# Fitting a nanobody to a stress-response barrel protein

The target is a bacterial stress-response A/B barrel domain-containing protein: MAKRIILYNLAEHMTDEAFKEYVTSEKGPLINRLPGVKKYELVKITGAMGGKSPYNYAGIVHLSNAEEFDQKATKTKEYQDFLKKFMPMAKDMIMLSGEEIF

The starting binder is a nanobody: QVQLVESGGGLVQAGGSLRLSCAASGFTLGDYLTAWFRRAPGKEREFVAAIFPGNDDTFYTDSVKGRFTISRDHAKNTVSLQMNSLRPEDTAVYYCAAFRLGWKLKPGERPFYWGQGTRVTVSA

A model of the two together, with the target as the first chain:
């Protein structure tokens, strides 16, 4: 099962509290209902071995149908409106693509 | 070589204009959401503007709306940022980034690319 992993920090104007509210009320429900998405998880990273984590957030999108997500979900107005809102809130973003092996 | 390269930075007086260019080699930029970010001295990198693949719809951070325009040239495989009415607070290194929204990549393509940045200095 394909995964999308997004590591990022919040932009200076965003607080953890405001972001949690946005995710709980808007981002989370939105991503979970997109075509090809099985589940969306968001983790606030609270530590790293040997130091401070370079990223404070990890988003994990579990894809039941990666092609449907890539060809259909990403082209919807709903997804594009989400990006217009989310991209200014985030910085240092790294998007990783992977697949489940266990 | 597959890469994304910014150009057009320089020194300009407040109230002036600059046009930044972001050129892709080895992949089709029109297939990517292309965005500009900037890092001001002593600050973290922040979002400036983006243009969607396909429909070329655009969006901007509030502080640049009405002054900056992002556009795409499919024939040249470039995205440009026209910056008008520049202010000293626009002084930063400007980075171009491309994000693949779909998964189907051509051989040698990556899901994202970052440029190395181009410096813009706006003097009072």
């Amino acid at each position: 099962m394909a995964k999308r992993i997004i590591l990022y920090n919040l932009a200076e104007h965003m607080t953890d509290e405001a972001f949690k509210e946005y995710v709980t009320s808007e981002k989370g429900p939105l991503i979970n209902r997109l075509p090809g998405v099985k589940k969306y998880e968001l983790v606030k990273i609270t530590g790293a071995m040997g130091g401070k984590s370079p990223y404070n957030y990890a988003g994990i999108v579990h894809l039941s149908n990666a092609e449907e997500f890539d060809q259909k979900a990403t082209k919807t107005k709903e997804y594009q409106d989400f990006l217009k809102k989310f991209m200014p809130m985030a910085k240092d973003m790294i998007m990783l693509s992977g697949e489940e092996i266990f | 070589q597959v890469q994304l390269v910014e150009s057009g930075g320089g020194l300009v007086q407040a109230g002036g204009s600059l046009r930044l260019s972001c050129a892709a080699s080895g992949f089709t930029l029109g297939d990517y959401l292309t965005a500009w970010f900037r890092r001001a001295p002593g600050k973290e990198r922040e979002f400036v503007a983006a243009i969607f693949p396909g429909n070329d719809d655009t969006f901007y951070t509030d502080s640049v709306k009405g002054r900056f325009t992002i556009s795409r040239d499919h024939a040249k495989n470039t995205v440009s940022l026209q910056m008008n009415s520049l202010r000293p607070e626009d002084t930063a290194v400007y980075y171009c980034a491309a994000f693949r929204l779909g998964w189907k990549l051509k051989p040698g393509e990556r899901p994202f690319y970052w440029g190395q940045g181009t410096r813009v200095t706006v003097s009072a």

The site spans a helical face, including target Thr74, Gln80, Leu83, Lys84 and Met87, strands carrying target Arg4 and Met95, and a loop holding target Lys91 and Asp92. All structures and binding outcomes here are computed predictions, not measurements.

Numbering runs sequentially along each chain, and residues belong to the binder unless marked as the target's. Each mutant is compared with the parent sequence, the best design so far.

## CDR2 and CDR3 against the helices and strands

Problem: Phe52 in CDR2 rests against target Gln80, Leu83 and Lys84. Does Phe52 to Ser improve binding?

Solution: No, predicted binding is far worse, with no reliable pose. Serine is probably too small and polar to replace the ring.

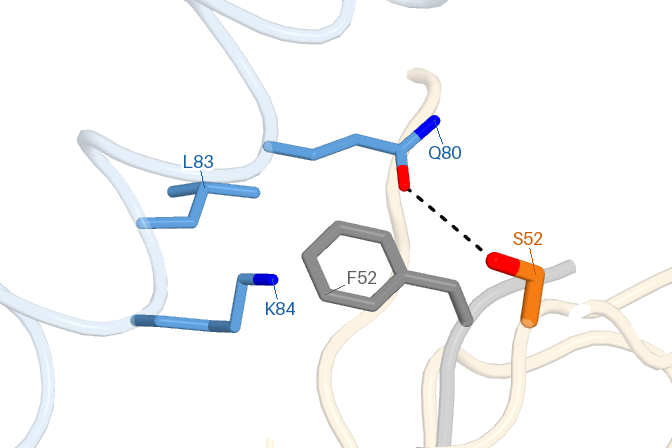
Phe52 to Ser, with the old side chain gray, the new one orange, and target Gln80, Leu83 and Lys84 blue. Here and below, any dashes link polar atoms that lie close in one sampled model; a bond that most other predictions lack is treated as absent in the text.

Problem: Leu101 in CDR3 contacts target Thr74 and Leu83. Is Leu101 to Asp a good idea or a bad one?

Solution: A bad one: modelled binding drops sharply and the pose is uncertain. Burying a carboxylate in place of leucine is likely costly.

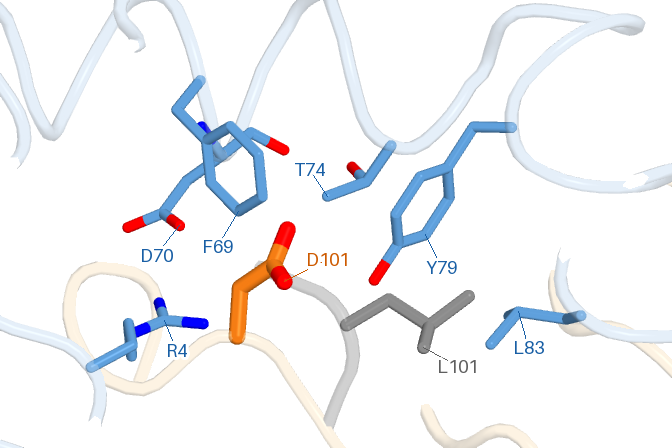
Leu101 to Asp, overlaid on the parent's pose near target Thr74, Tyr79 and Leu83.

Problem: Near Leu101, Trp103 lies against target Arg4, Asp70 and Ser97, with a backbone hydrogen bond to that aspartate. True or false: Leu101 to Asn plus Trp103 to Asn would favor binding.

Solution: False; the pair is predicted to disfavor it strongly, and no dependable pose emerges. Lost hydrophobic bulk is plausible as a cause, though neither mutation is isolated here.

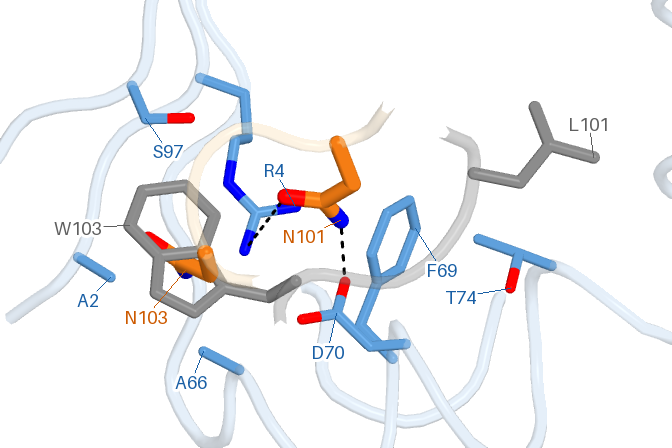
Leu101 to Asn and Trp103 to Asn, near target Arg4, Asp70, Thr74 and Ser97.

Problem: Phe59 in CDR2 covers target Leu83, Lys84 and Met87. Does Phe59 to Ile compromise recognition?

Solution: Yes, predicted recognition is worse, and the binder cannot be placed reliably. Isoleucine is still hydrophobic, so the ring's breadth or reach may matter.

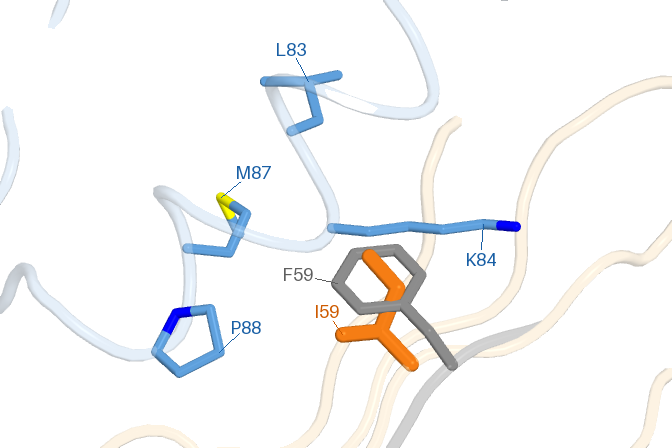
Phe59 to Ile, with target Leu83, Lys84, Met87 and Pro88.

Problem: Phe52 meets the helical face, while Phe112 in CDR3 touches target Met95. Does Phe52 to Thr with Phe112 to Val improve binding?

Solution: No, computed binding is much worse, with no clear pose. Shrinking both rings probably removes packing, but their shares cannot be separated.

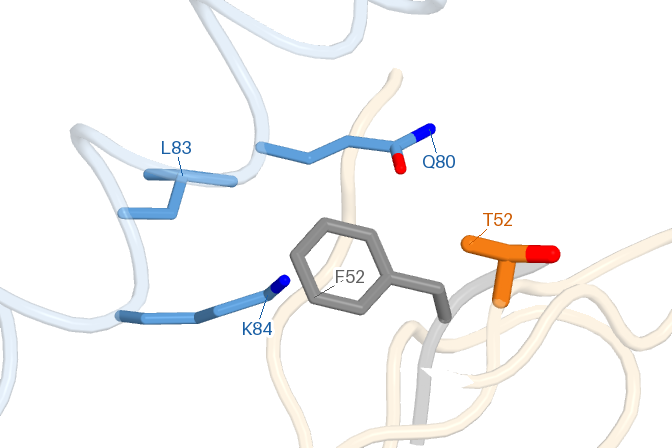
Phe52 to Thr, with target Gln80, Leu83 and Lys84.

Problem: Phe52 to Gln offers a longer polar side chain where the ring meets target Gln80, Leu83 and Lys84. Good idea or bad?

Solution: Bad; expected binding falls steeply, again without a trustworthy pose. Length apparently cannot substitute for a flat, nonpolar surface.

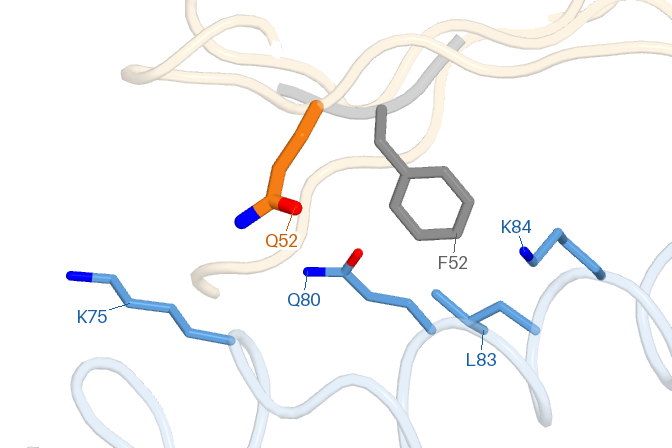
Phe52 to Gln, with target Lys75, Gln80, Leu83 and Lys84.

## Around the target's lysines and Arg4

Problem: Thr58 in CDR2 only grazes target Lys84. True or false: Thr58 to Glu would favor binding.

Solution: False; predicted binding is about the same, so Thr58 stays. Phe99 gains contact with target Met95, but the glutamate merely brushes the lysine, seemingly too poorly placed for a salt bridge.

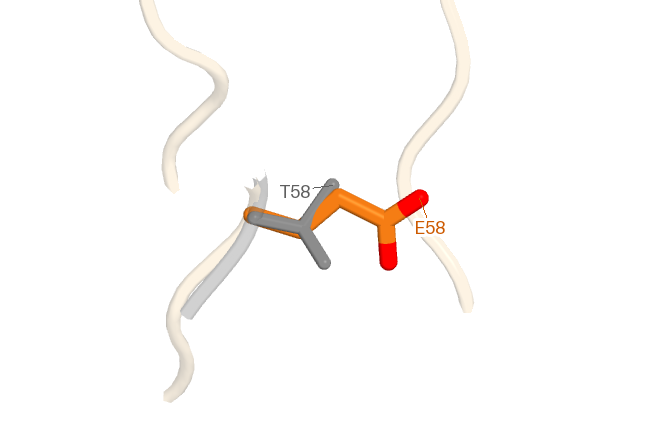
Thr58 to Glu, with no target residue close enough to draw.

Problem: Neither Gly54 in CDR2 nor Leu105 in CDR3 makes steady target contact. Does Gly54 to Glu with Leu105 to Pro compromise recognition?

Solution: No, modelled recognition improves greatly, and both mutations enter the parent sequence. Glu54 just reaches target Lys75, while Pro105 makes no lasting contact. Phe99 gains packing with target Met95, and Trp103 with target Ile6. Charge attraction, a stiffer CDR3 or both could be responsible.

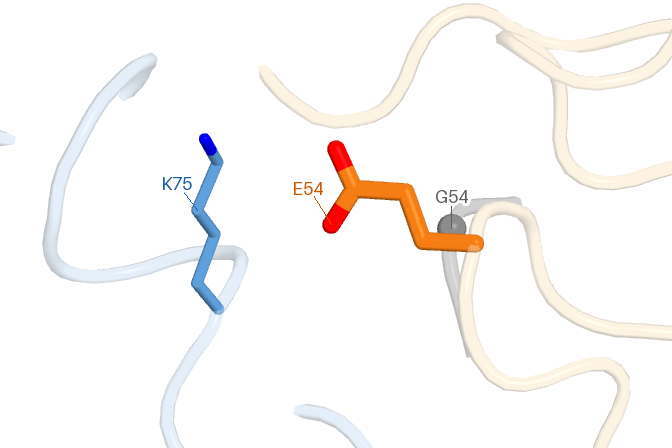
Gly54 to Glu, with target Lys75.

Problem: In this parent sequence, Leu101 leans on target Thr74. Does Leu101 to Asn alone improve binding?

Solution: No, predicted binding is far worse. Asn101 hydrogen-bonds to target Tyr79, Glu54 pairs with target Lys75 and Phe112 reaches target Ile94, but Trp103 loses target Leu96. The gains apparently cannot repay the lost nonpolar packing.

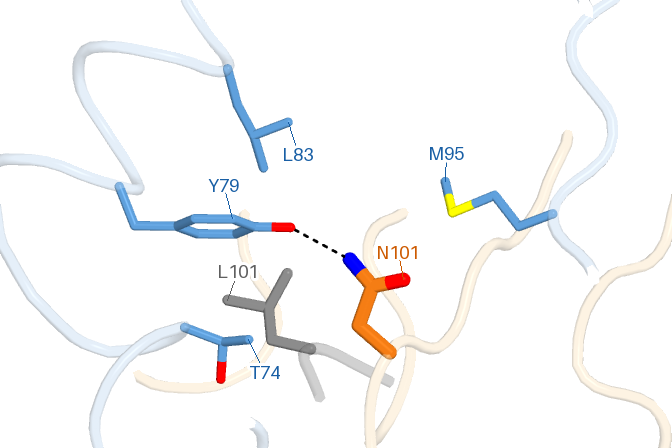
Leu101 to Asn, with target Thr74, Tyr79, Leu83 and Met95.

Problem: Lys104 in CDR3 now skims target Asp70. Is Lys104 to Thr a good idea or a bad one?

Solution: A good one: predicted affinity rises, and Thr104 joins the parent sequence. Both Thr104 and the Gly102 backbone hydrogen-bond to target Arg4. Trp103 adds target Ile5, and framework Arg39 forms a salt bridge with target Asp92. Removing a positive charge near the target's arginine may let the loop settle closer.

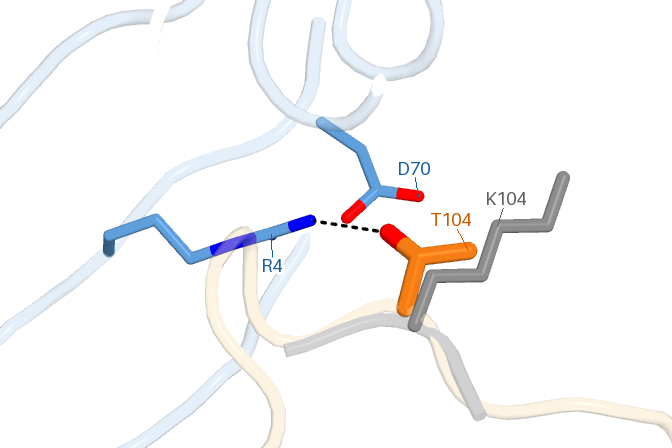
Lys104 to Thr, with target Arg4 and Asp70.

## The central patch and the framework edge

Problem: Phe59 still covers target Leu83, Lys84 and Met87, and Phe112 touches target Met95. True or false: Phe59 to Leu with Phe112 to Arg would favor binding.

Solution: False; computed binding is far weaker, with no settled pose. The cause could be the missing ring at 59, a charge beside methionine, or both.

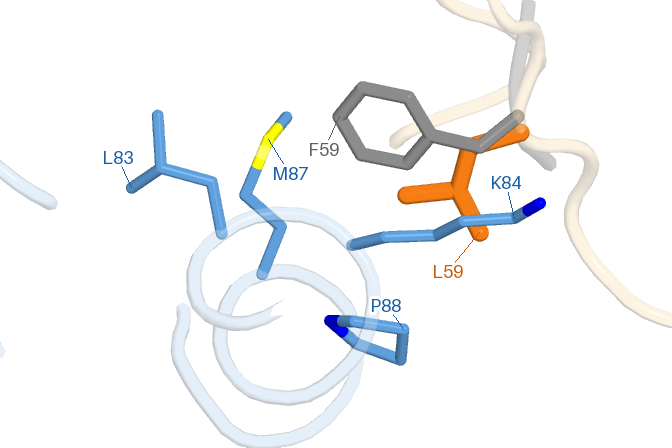
Phe59 to Leu, with target Leu83, Lys84, Met87 and Pro88.

Problem: Leu101 remains against target Thr74. Does Leu101 to Asp compromise recognition in the updated parent sequence?

Solution: Yes, severely, according to the prediction. Asp101 hydrogen-bonds to target Thr74 and pairs with target Lys75, yet three framework links vanish: Arg39 and the Arg45 backbone to target Asp92, and Glu44 to target Asn9. As with asparagine, polar bonds seem a poor exchange for leucine's packing.

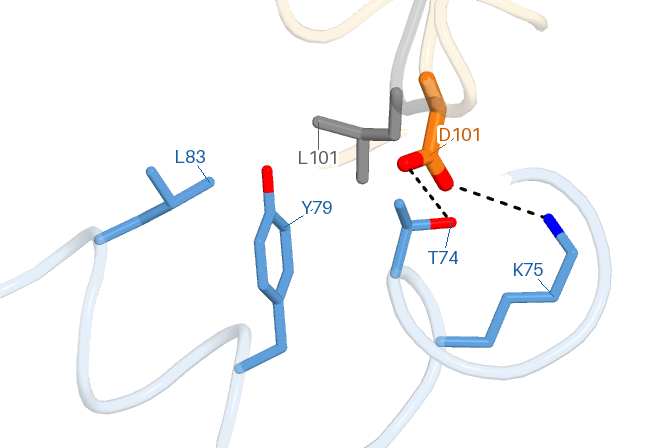
Leu101 to Asp, with target Thr74, Lys75, Tyr79 and Leu83.

Problem: Asp57 in CDR2 forms a salt bridge with target Lys84. Does Asp57 to Gln improve binding?

Solution: No, modelled binding is much worse. Gln57 keeps a hydrogen bond to the lysine, but the same three framework links disappear. The negative charge probably helps hold the binder in position.

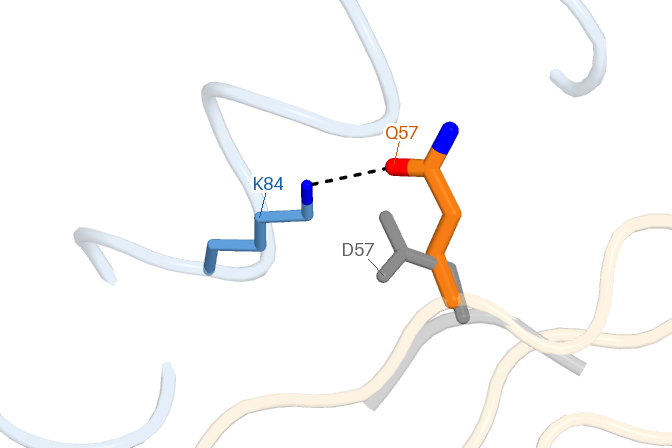
Asp57 to Gln, with target Lys84.

Problem: Phe52 contacts target Gln80, Leu83 and Lys84, while the Gly102 backbone bonds to target Arg4. Is Phe52 to His with Gly102 to Arg a good idea or a bad one?

Solution: A bad one; predicted binding plunges. His52 retains only target Gln80, adding a hydrogen bond, and Arg102 sits near the like-charged target Lys75. Glu54 and Phe59 gain packing, but several framework links break. Reduced coverage and repulsion may both contribute.

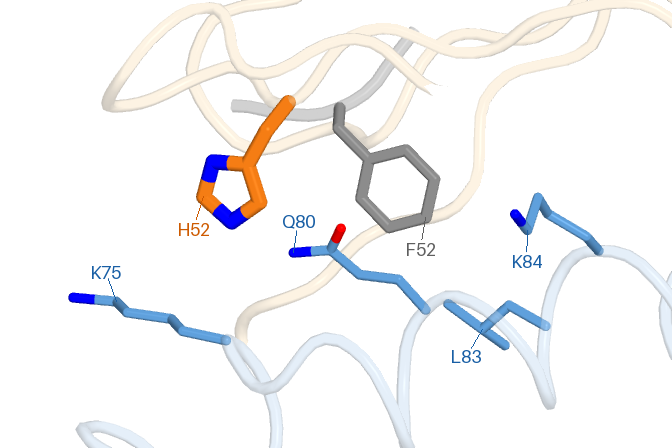
Phe52 to His, with target Lys75, Gln80, Leu83 and Lys84.

Problem: Phe99 in CDR3 presses against target Met95. True or false: Phe99 to His would favor binding.

Solution: False; it is expected to disfavor binding strongly. His99 still contacts the methionine, but the framework links to target Asn9 and Asp92 are lost. A smaller, more polar ring may suit this surface poorly, though the local contacts do not explain the distant losses.

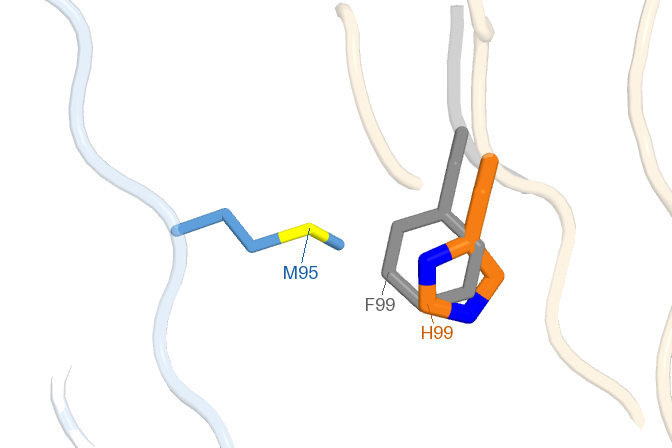
Phe99 to His, with target Met95.

## The tip of CDR2 and its CDR3 neighbors

Problem: Phe52 lies on the helical face, whereas Arg100 has no steady target partner. Does Phe52 to Asn with Arg100 to Lys compromise recognition?

Solution: Yes, predicted recognition suffers greatly, leaving no reliable pose. Earlier single mutants make position 52 the likelier cause, without excluding position 100.

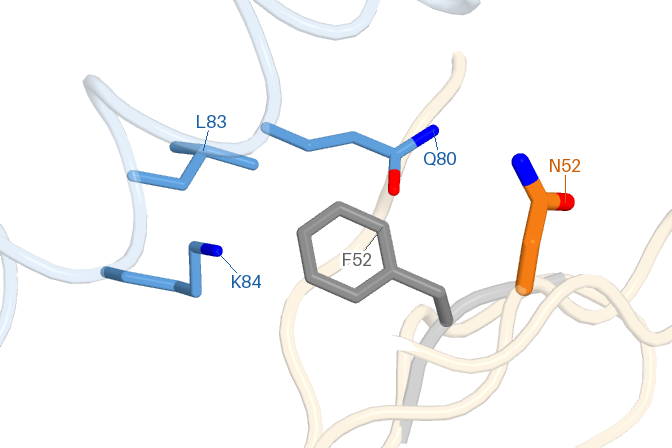
Phe52 to Asn, with target Gln80, Leu83 and Lys84.

Problem: Consider again Phe52 on the helix and Gly102 bonded to target Arg4. Does Phe52 to Met with Gly102 to Ser improve binding?

Solution: No, computed binding is far worse, although Met52 keeps all three of the ring's partners. Ser102 rests against target Asp70, Trp103 and Thr104 gain backbone hydrogen bonds to it, and the three framework links break. CDR3 may have shifted, but neither mutation can be blamed alone.

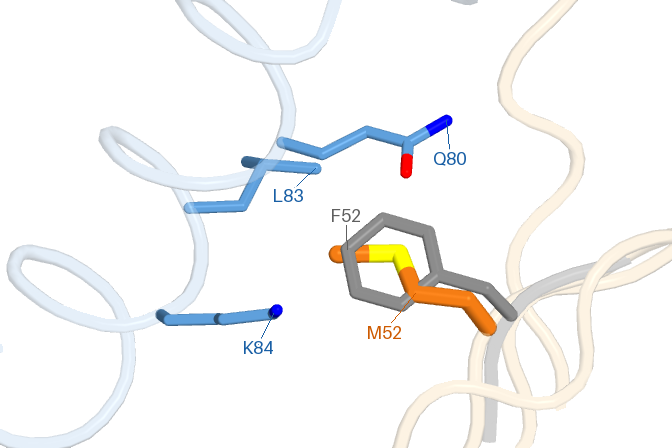
Phe52 to Met, with target Gln80, Leu83 and Lys84.

Problem: In the current parent sequence, Glu54 forms a salt bridge with target Lys75. Is Glu54 to Asp a good idea or a bad one?

Solution: Neither, really. Predicted binding holds steady, and Glu54 stays. Aspartate preserves the bridge, suggesting that either acid can reach.

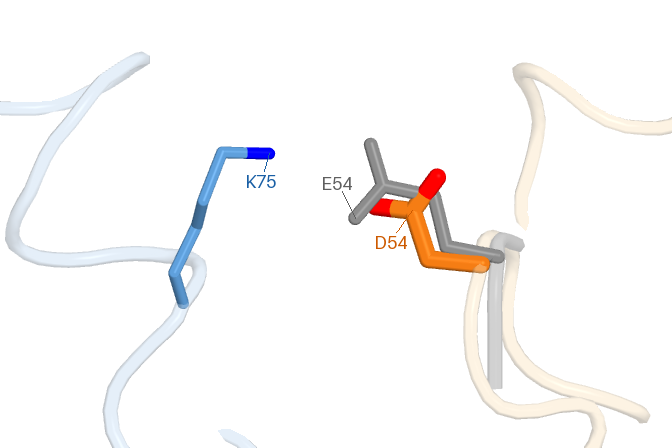
Glu54 to Asp, with target Lys75.

## The whole interface

The best design carries Gly54 to Glu, Lys104 to Thr and Leu105 to Pro, and is predicted to bind far better than the start: QVQLVESGGGLVQAGGSLRLSCAASGFTLGDYLTAWFRRAPGKEREFVAAIFPENDDTFYTDSVKGRFTISRDHAKNTVSLQMNSLRPEDTAVYYCAAFRLGWTPKPGERPFYWGQGTRVTVSA

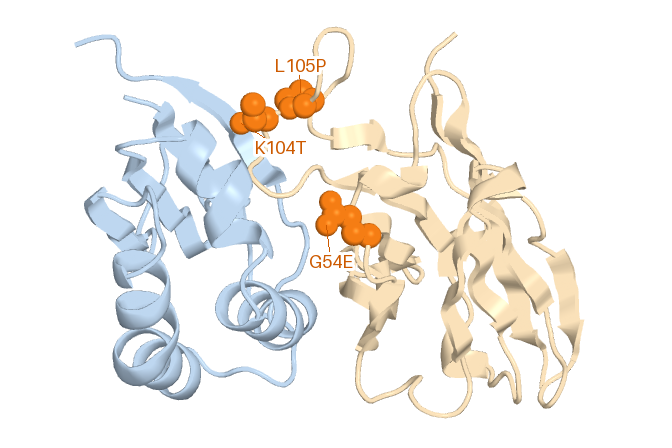
The final complex, with the target pale blue, the binder pale orange and the changed side chains as orange spheres.

The predictions favor a hydrophobic center: Phe52 and Phe59 over target Leu83 and Lys84, Leu101 against target Thr74, and Phe99 against target Met95. Trp103 and Phe112 also cover the strands, though neither is mutated alone.

Around that center, they favor acidic Asp57 opposite target Lys84 and small, neutral Thr104 beside target Arg4. An acid at 54 and proline at 105 are supported as a pair. Gly102 and the framework links to target Asn9 and Asp92 appear worth preserving.

They disfavor smaller or more polar replacements in the center and neutralizing Asp57, even when the new side chain makes a hydrogen bond of its own.